The target is the DUF2188 domain-containing protein from Rhodanobacteraceae.

Target sequence: MTHRKIGYFDVEGSCYVAKPGRWRGKYTISEDGEELAEKLCTTLHENEEDACAEGLTLGVTAARKLMKEREGFDPGEHE

Starting nanobody, numbered sequentially along the chain: EVQLVESGGGLVQPGGSLRLSCAASGFTFRRYAMSWVRQAPGKGLEWIGRIAANGNTIYNPSLKSLVTISRDNSKNTLYLQMNSLRAEDTATYYCATNQYSISSDKWTTYWGQGTTVTVSS

The two are predicted to dock like this:
């Protein structure tokens, strides 16, 4: 389970088997325990680690866009 | 549906003050940054400022001393206080919000229909 905090958003990257030998990433974004979004990645990967990493990466990117819209700044990936 | 409705415009004398309101509905107002923009007759759009969801404000430097943006999240209302008004402040004033849709990865801008302020003696 991979997790990042972007401002006051919680971003969770995960993955699942989409078909034999192929993994698909997924992310969720939540605020104070309320799920705001869930999205499946489009790319299939040959292993779980890469799919989960893509899920987290895309989720972080989306959370930064949402934070910019709400607060007018990008808190970045790390802090 | 997202709706923004400005009010409070009208005729005001030079040196006067005016407070505009923007009533918002159809979205979770407290979670979104809001902006004011104006357009003088025959001119382009001029950005006035923005208030973040947390209440922090950023202003057009040219207007910073003349305007104050505030919001009341309990009333879903955005405000623009204008002071020391001059003829060049005659314009239609709009509120706006940008919304990012996570699921579609799209930005959409919503505008009100505007309220007209005329500064004339």
């Amino acid at each position: 389970m991979t997790h990042r905090k972007i401002g006051y958003f919680d971003v969770e990257g995960s993955c699942y088997v989409a078909k034999p030998g192929r993994w698909r990433g997924k992310y969720t974004i939540s605020e104070d325990g309320e799920e705001l979004a869930e999205k499946l990645c489009t790319t299939l990967h040959e292993n779980e680690e890469d799919a989960c990493a893509e899920g987290l990466t895309l989720g972080v990117t989306a959370a930064r866009k949402l934070m910019k819209e709400r607060e007018g700044f990008d808190p970045g990936e790390h802090e | 549906e997202v709706q923004l409705v400005e009010s409070g415009g009208g005729l005001v004398q030079p040196g006067g003050s005016l407070r505009l309101s923007c009533a918002a509905s159809g979205f979770t107002f407290r979670r979104y940054a809001m902006s004011w923009v104006r357009q003088a007759p025959g001119k382009g759009l001029e950005w006035i400022g923005r208030i973040a969801a947390n209440g922090n404000t950023i202003y057009n430097p040219s207007l910073k001393s003349l305007v104050t943006i505030s919001r009341d999240n309990s009333k879903n209302t955005l405000y623009l206080q204008m002071n020391s008004l001059r003829a060049e402040d005659t314009a239609t004033y709009y509120c706006a919000t940008n919304q990012y849709s996570i699921s579609s990865d799209k930005w959409t801008t919503y505008w009100g229909q505007g309220t007209t302020v005329t500064v004339s003696s």

Every verdict on binding here is computed from predicted structures, and nothing is measured.

What happens when the nanobody takes A52H in CDR2 together with Q99F in CDR3?

Prediction: The mutant underperforms in silico, so the starting design remains the incumbent. A52 rests against target E71, and Q99 grazes target E69. With two rings in their place, the nanobody cannot be placed reliably, and neither substitution can be blamed alone.

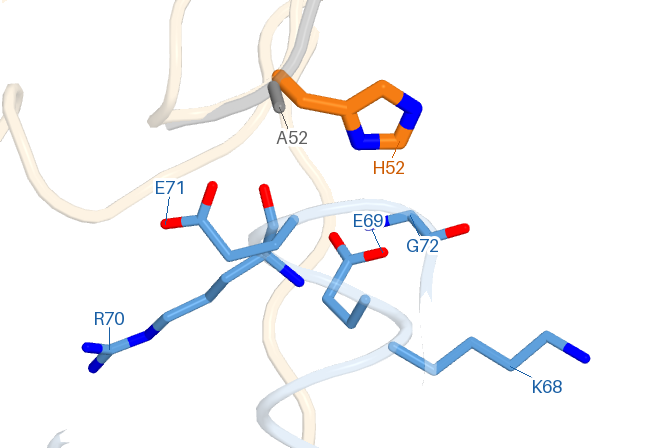
A52H beside target residues K68 to G72, with the old side chain gray, the new one orange and the target's residues blue. In every panel, a dashed line is a polar contact in that particular model; the text counts only contacts that most of the models share.

How does Y100F, which removes a hydroxyl from CDR3, fare?

Prediction: It is computed to be unfavorable. Y100 lies against the target's helical K65 and L66. Phenylalanine keeps the ring, which suggests that the hydroxyl matters, but the mutant's pose is too uncertain to show why.

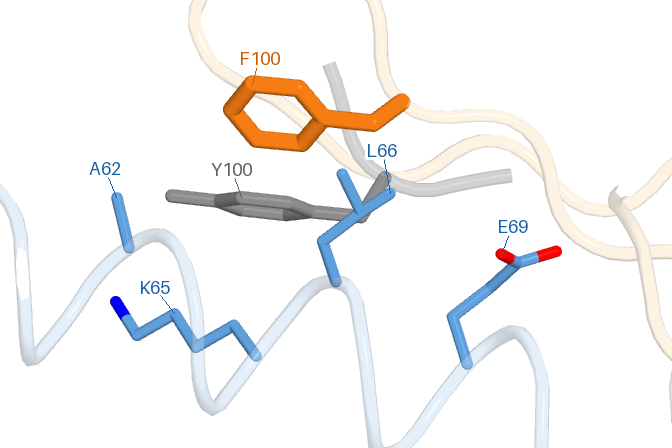
Y100F laid onto the incumbent's pose, near target A62, K65, L66 and E69.

What does enlarging a CDR1 side chain with A33L do?

Prediction: A33L is predicted to improve binding and joins the incumbent. Alanine only brushes target E69 and R70, whereas L33 forms a backbone-to-backbone hydrogen bond with E69. Leucine's side chain cannot make that bond, so it may help by positioning the loop.

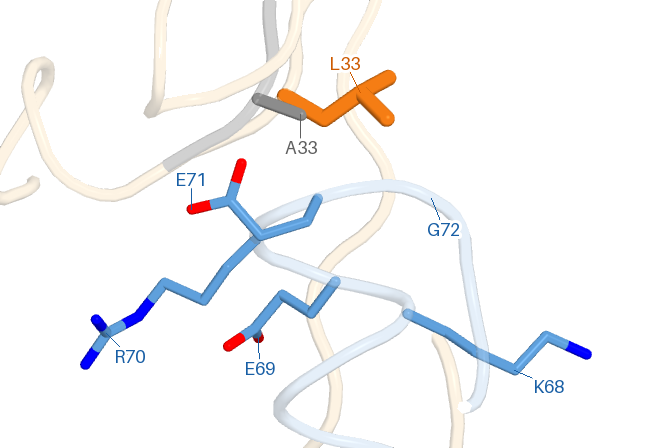
A33L beside target residues K68 to G72.

What if CDR1 gives up a positive charge through R31Q while CDR3 acquires one through Y100R?

Prediction: The pair is predicted to impair binding severely. In the incumbent, R31 leans on target R70, and Y100 covers target A62, K65 and L66, with a backbone hydrogen bond to E69. The mutant has no dependable pose. Arginine may suit the neighborhood of K65 poorly, though its effect is not isolated.

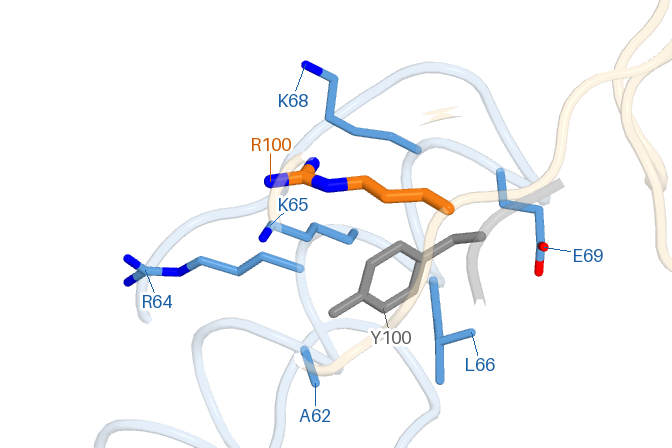
Y100R overlaid on the incumbent's pose, with target A62, K65, L66 and E69.

How does the target respond to I102Y in CDR3?

Prediction: This mutant underperforms badly in silico. I102 sits against Y27 and A37 on the target's strands and makes a backbone hydrogen bond to K39. Tyrosine leaves the complex unresolved, perhaps because its long, polar-tipped ring does not fit this hydrophobic patch.

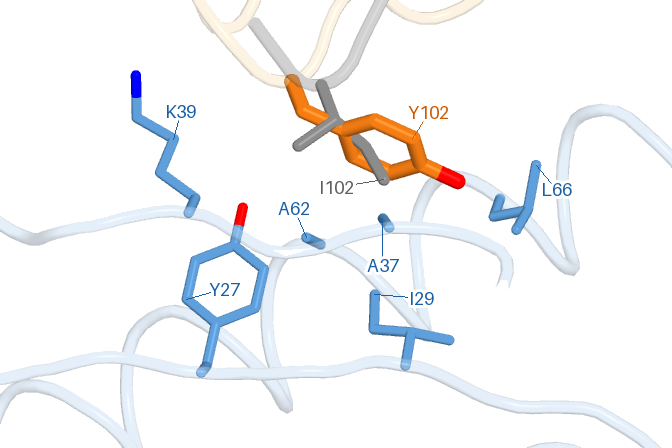
I102Y among target Y27, I29, A37, K39, A62 and L66.

What comes of combining L33Q in CDR1 with Q99H in CDR3?

Prediction: The combination is computed to be unfavorable. Q33 merely skims target K68 to G72, and H99 touches E69 as lightly as glutamine does. Although nanobody W107 gains contact with target K68, the lost backbone bond between position 33 and E69 may count for more.

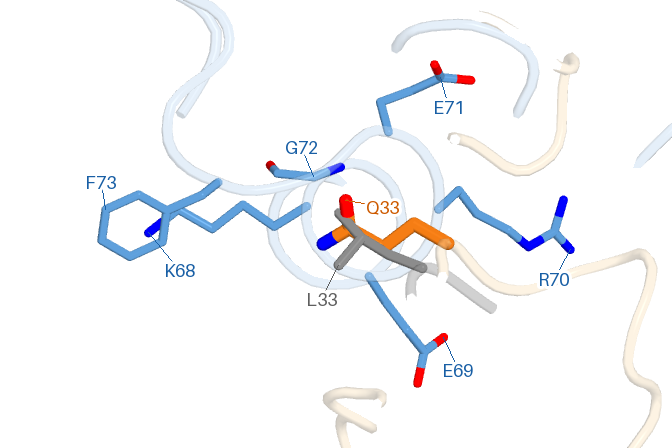
L33Q alongside target residues K68 to F73.

Does exchanging one positive CDR1 residue for another, R31K, make a difference?

Prediction: The mutant outperforms in silico and becomes the incumbent. Both residues lie against target R70 despite sharing its charge. Lysine gives up a backbone hydrogen bond to R70 but forms a salt bridge with target E31, which arginine makes in the starting design and lacks after A33L. Nanobody L33 also gains a backbone bond with R70, and either gain could contribute.

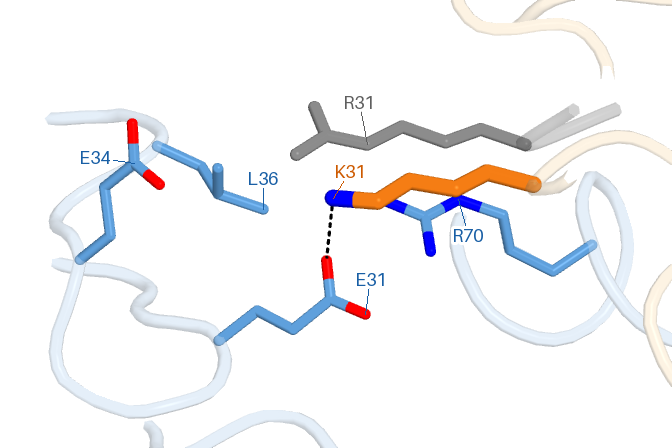
R31K near target E31, E34, L36 and R70.

What about L33H in CDR1 plus S103D in CDR3?

Prediction: Together they are computed to be strongly unfavorable. L33 bonds to the backbone of target E69 and R70, while S103 just reaches target K39. Aspartate could in principle pair with that lysine, but no trustworthy pose emerges to show what either substitution does.

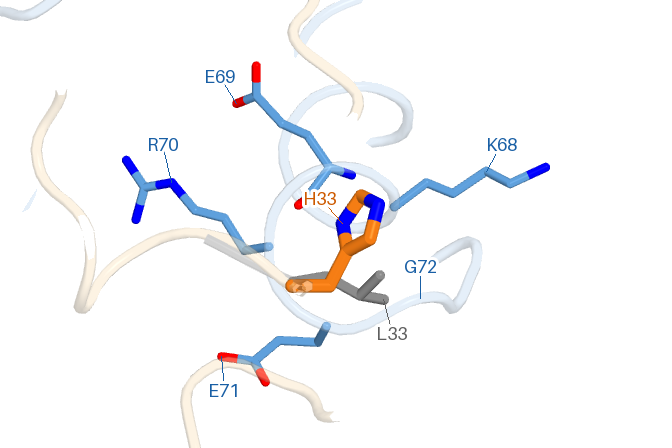
L33H laid onto the incumbent's pose, beside target K68 to G72.

What is the effect of shrinking a CDR1 side chain with Y32S?

Prediction: Y32S is predicted to impair binding. Tyrosine presses against target E69, whereas serine hardly reaches E69 or R70, and neighboring L33 loses its backbone bond with R70. Some bulk appears useful here.

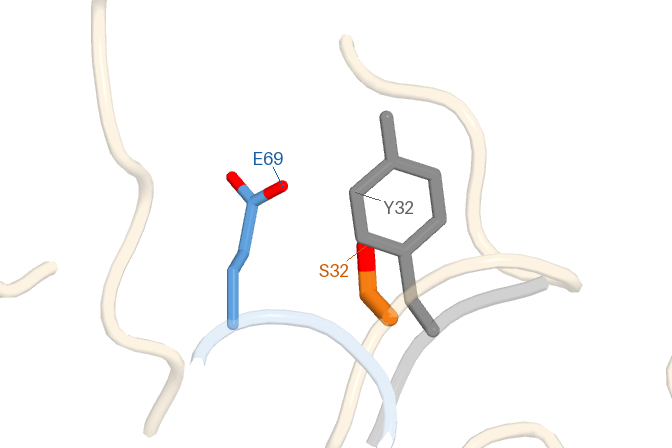
Y32S next to target E69.

And Y32F at the same position?

Prediction: The computed result is essentially neutral, and the incumbent keeps tyrosine. Phenylalanine preserves the packing against target E69, so this hydroxyl seems dispensable.

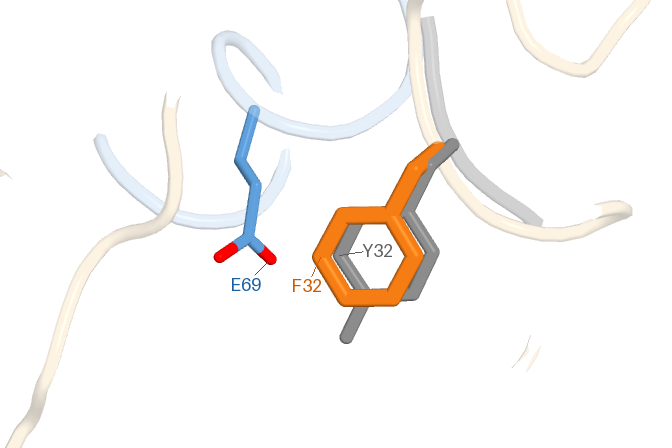
Y32F next to target E69.

What follows from D105I, which makes an acidic CDR3 position hydrophobic?

Prediction: The mutant underperforms by a wide margin in silico. D105 forms a salt bridge with K65 on the target's helix. Isoleucine cannot supply that pairing, a plausible reason why the nanobody finds no reliable placement.

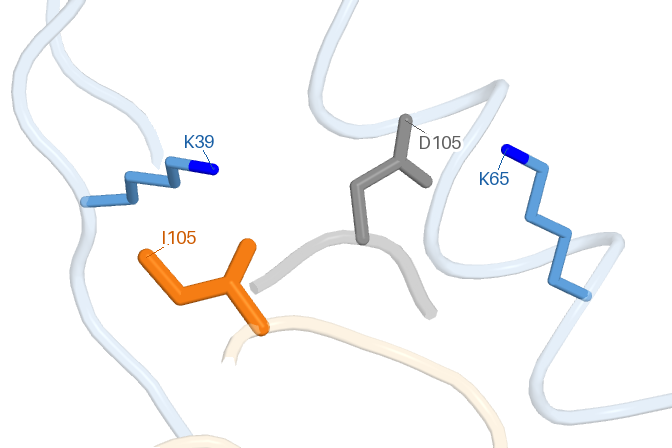
D105I overlaid on the incumbent's pose, with target K39 and K65.

How do N54R in CDR2 and Q99Y in CDR3 perform together?

Prediction: They are predicted to impair binding greatly. N54 packs and hydrogen-bonds with target E71. R54 keeps the packing and backbone bond, trades the other hydrogen bond for a salt bridge, and reaches target Y8. Position 99 still only grazes E69. These seemingly richer contacts do not explain the result.

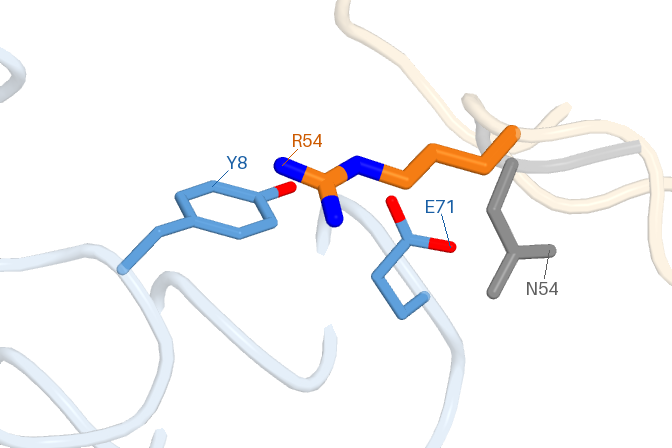
N54R with target Y8 and E71.

What happens if K31Q neutralizes the CDR1 lysine?

Prediction: This substitution is computed to be highly unfavorable. K31 bridges to target E31 and rests against R70, while the mutant has no clear binding mode. Losing the attraction to E31 probably outweighs any relief from repulsion by R70.

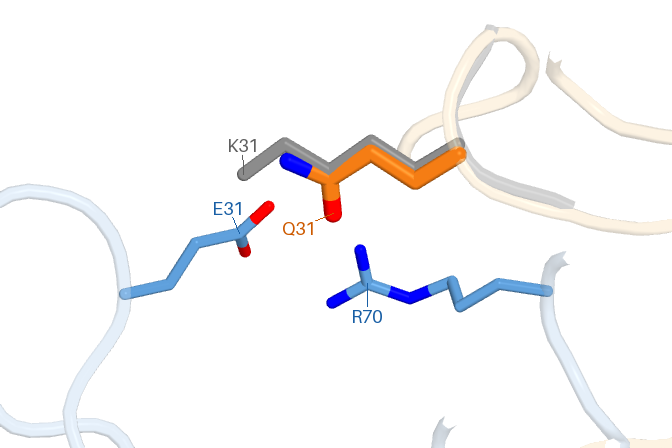
K31Q laid onto the incumbent's pose, near target E31 and R70.

Where do R50Y in CDR2 and Y100Q in CDR3 lead?

Prediction: In silico, the mutant falls far short of the incumbent, underperforming heavily. R50 by now only skirts target E71 and G72, whereas Y100 lies across A62, K65 and L66. That makes the loss of Y100 the likelier cause, but the substitutions are not separated and the new pose is uncertain.

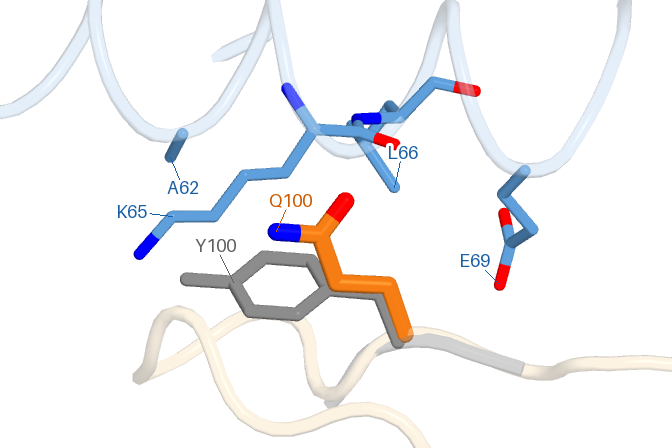
Y100Q overlaid on the incumbent's pose, with target A62, K65, L66 and E69.

What do two aliphatic substitutions in CDR3, N98L and Y100I, bring?

Prediction: They are predicted to impair binding sharply. N98 has little contact with target E69, so Y100 again has more to lose. No convincing complex forms in the model. Hydrophobicity alone may not replace tyrosine against the helix, although N98L could share the blame.

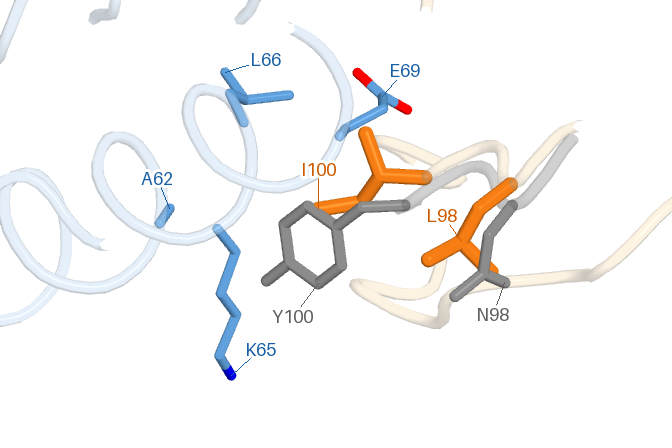
Y100I and N98L laid onto the incumbent's pose, near target A62, K65, L66 and E69.

What results from Y32I in CDR1 with Q99R in CDR3?

Prediction: The pair is computed to be favorable, and both substitutions enter the incumbent. I32 maintains the packing against target E69. Where glutamine scarcely meets that glutamate, R99 lies against it and forms a salt bridge, while L33 loses its backbone bond with R70. The new charge pair is an appealing explanation, but neither substitution is tested alone.

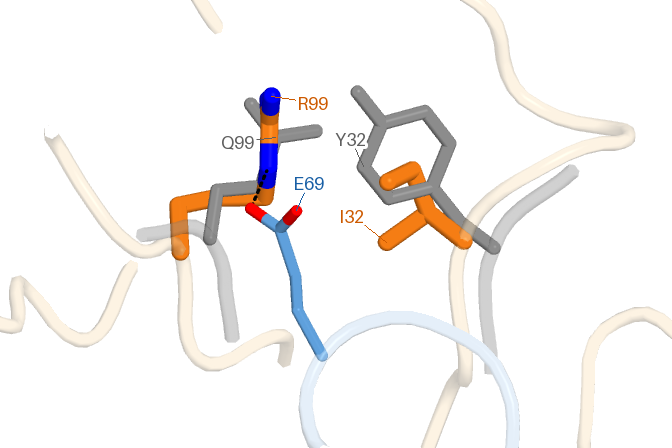
Y32I and Q99R around target E69.

How does D105N, which keeps this CDR3 residue's shape and removes its charge, compare?

Prediction: It underperforms markedly in silico. Asparagine can hydrogen-bond but cannot reproduce the salt bridge with target K65, and the pose becomes unreliable. Taken with D105I, this points to the negative charge as the important feature.

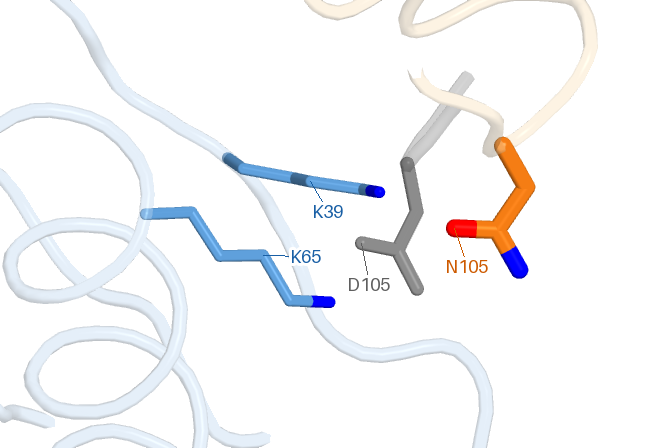
D105N overlaid on the incumbent's pose, with target K39 and K65.

What if CDR3 carries both I102P and D105I?

Prediction: The mutant is computed to be very unfavorable. In the incumbent, I102 nestles against target Y27, A37 and L66 and bonds through its backbone to K39, while D105 pairs with K65. The mutant's placement is unresolved. Proline may distort the loop, but D105I is already very costly alone in an earlier incumbent.

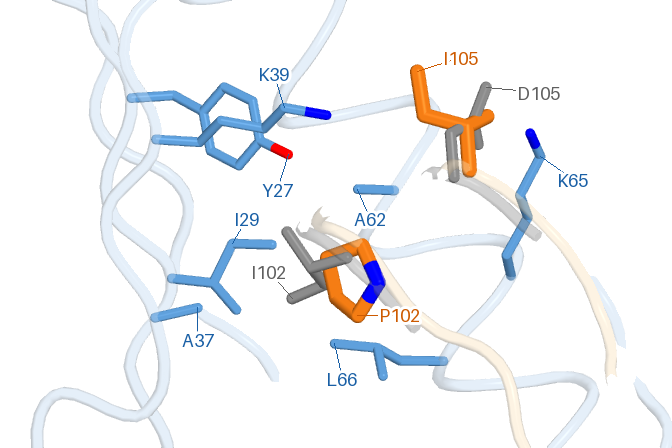
I102P and D105I laid onto the incumbent's pose, among target Y27, A37, K39, K65 and L66.

The best design overall carries R31K, Y32I, A33L and Q99R. It far outperforms the starting nanobody in silico, and its interface is predicted with confidence.

Final sequence: EVQLVESGGGLVQPGGSLRLSCAASGFTFRKILMSWVRQAPGKGLEWIGRIAANGNTIYNPSLKSLVTISRDNSKNTLYLQMNSLRAEDTATYYCATNRYSISSDKWTTYWGQGTTVTVSS

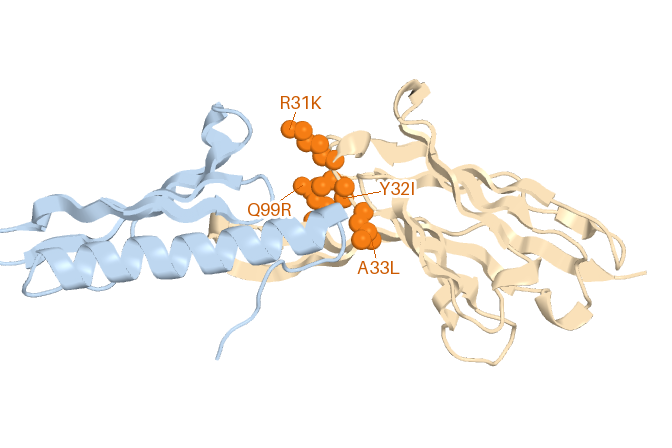
The whole final complex, with the target pale blue, the nanobody pale orange and the side chains that differ from the start as orange spheres.

The predictions favor a binder that matches this target's charges: lysine at 31 for target E31, aspartate at 105 for target K65, and arginine at 99, tested only alongside I32, for target E69. They also favor tyrosine at 100 against the target's helical A62, K65 and L66, and isoleucine at 102 against Y27, A37 and L66. Nanobody W107, never varied, adds packing against K65 and E69.

Along target E69 to E71, the models prefer a side chain at 32 large enough to pack, with leucine at 33 and its backbone hydrogen bond. Nanobody A52, A53 and N54 complete the contacts with target R70 and E71.

The predictions argue against neutralizing 31 or 105, shrinking 32 to serine, putting tyrosine at 102, or replacing Y100 even with phenylalanine. Rings at 99, polar residues at 33, and larger residues at 52 or 54 appear only in underperforming double mutants, so the case for avoiding them is less certain.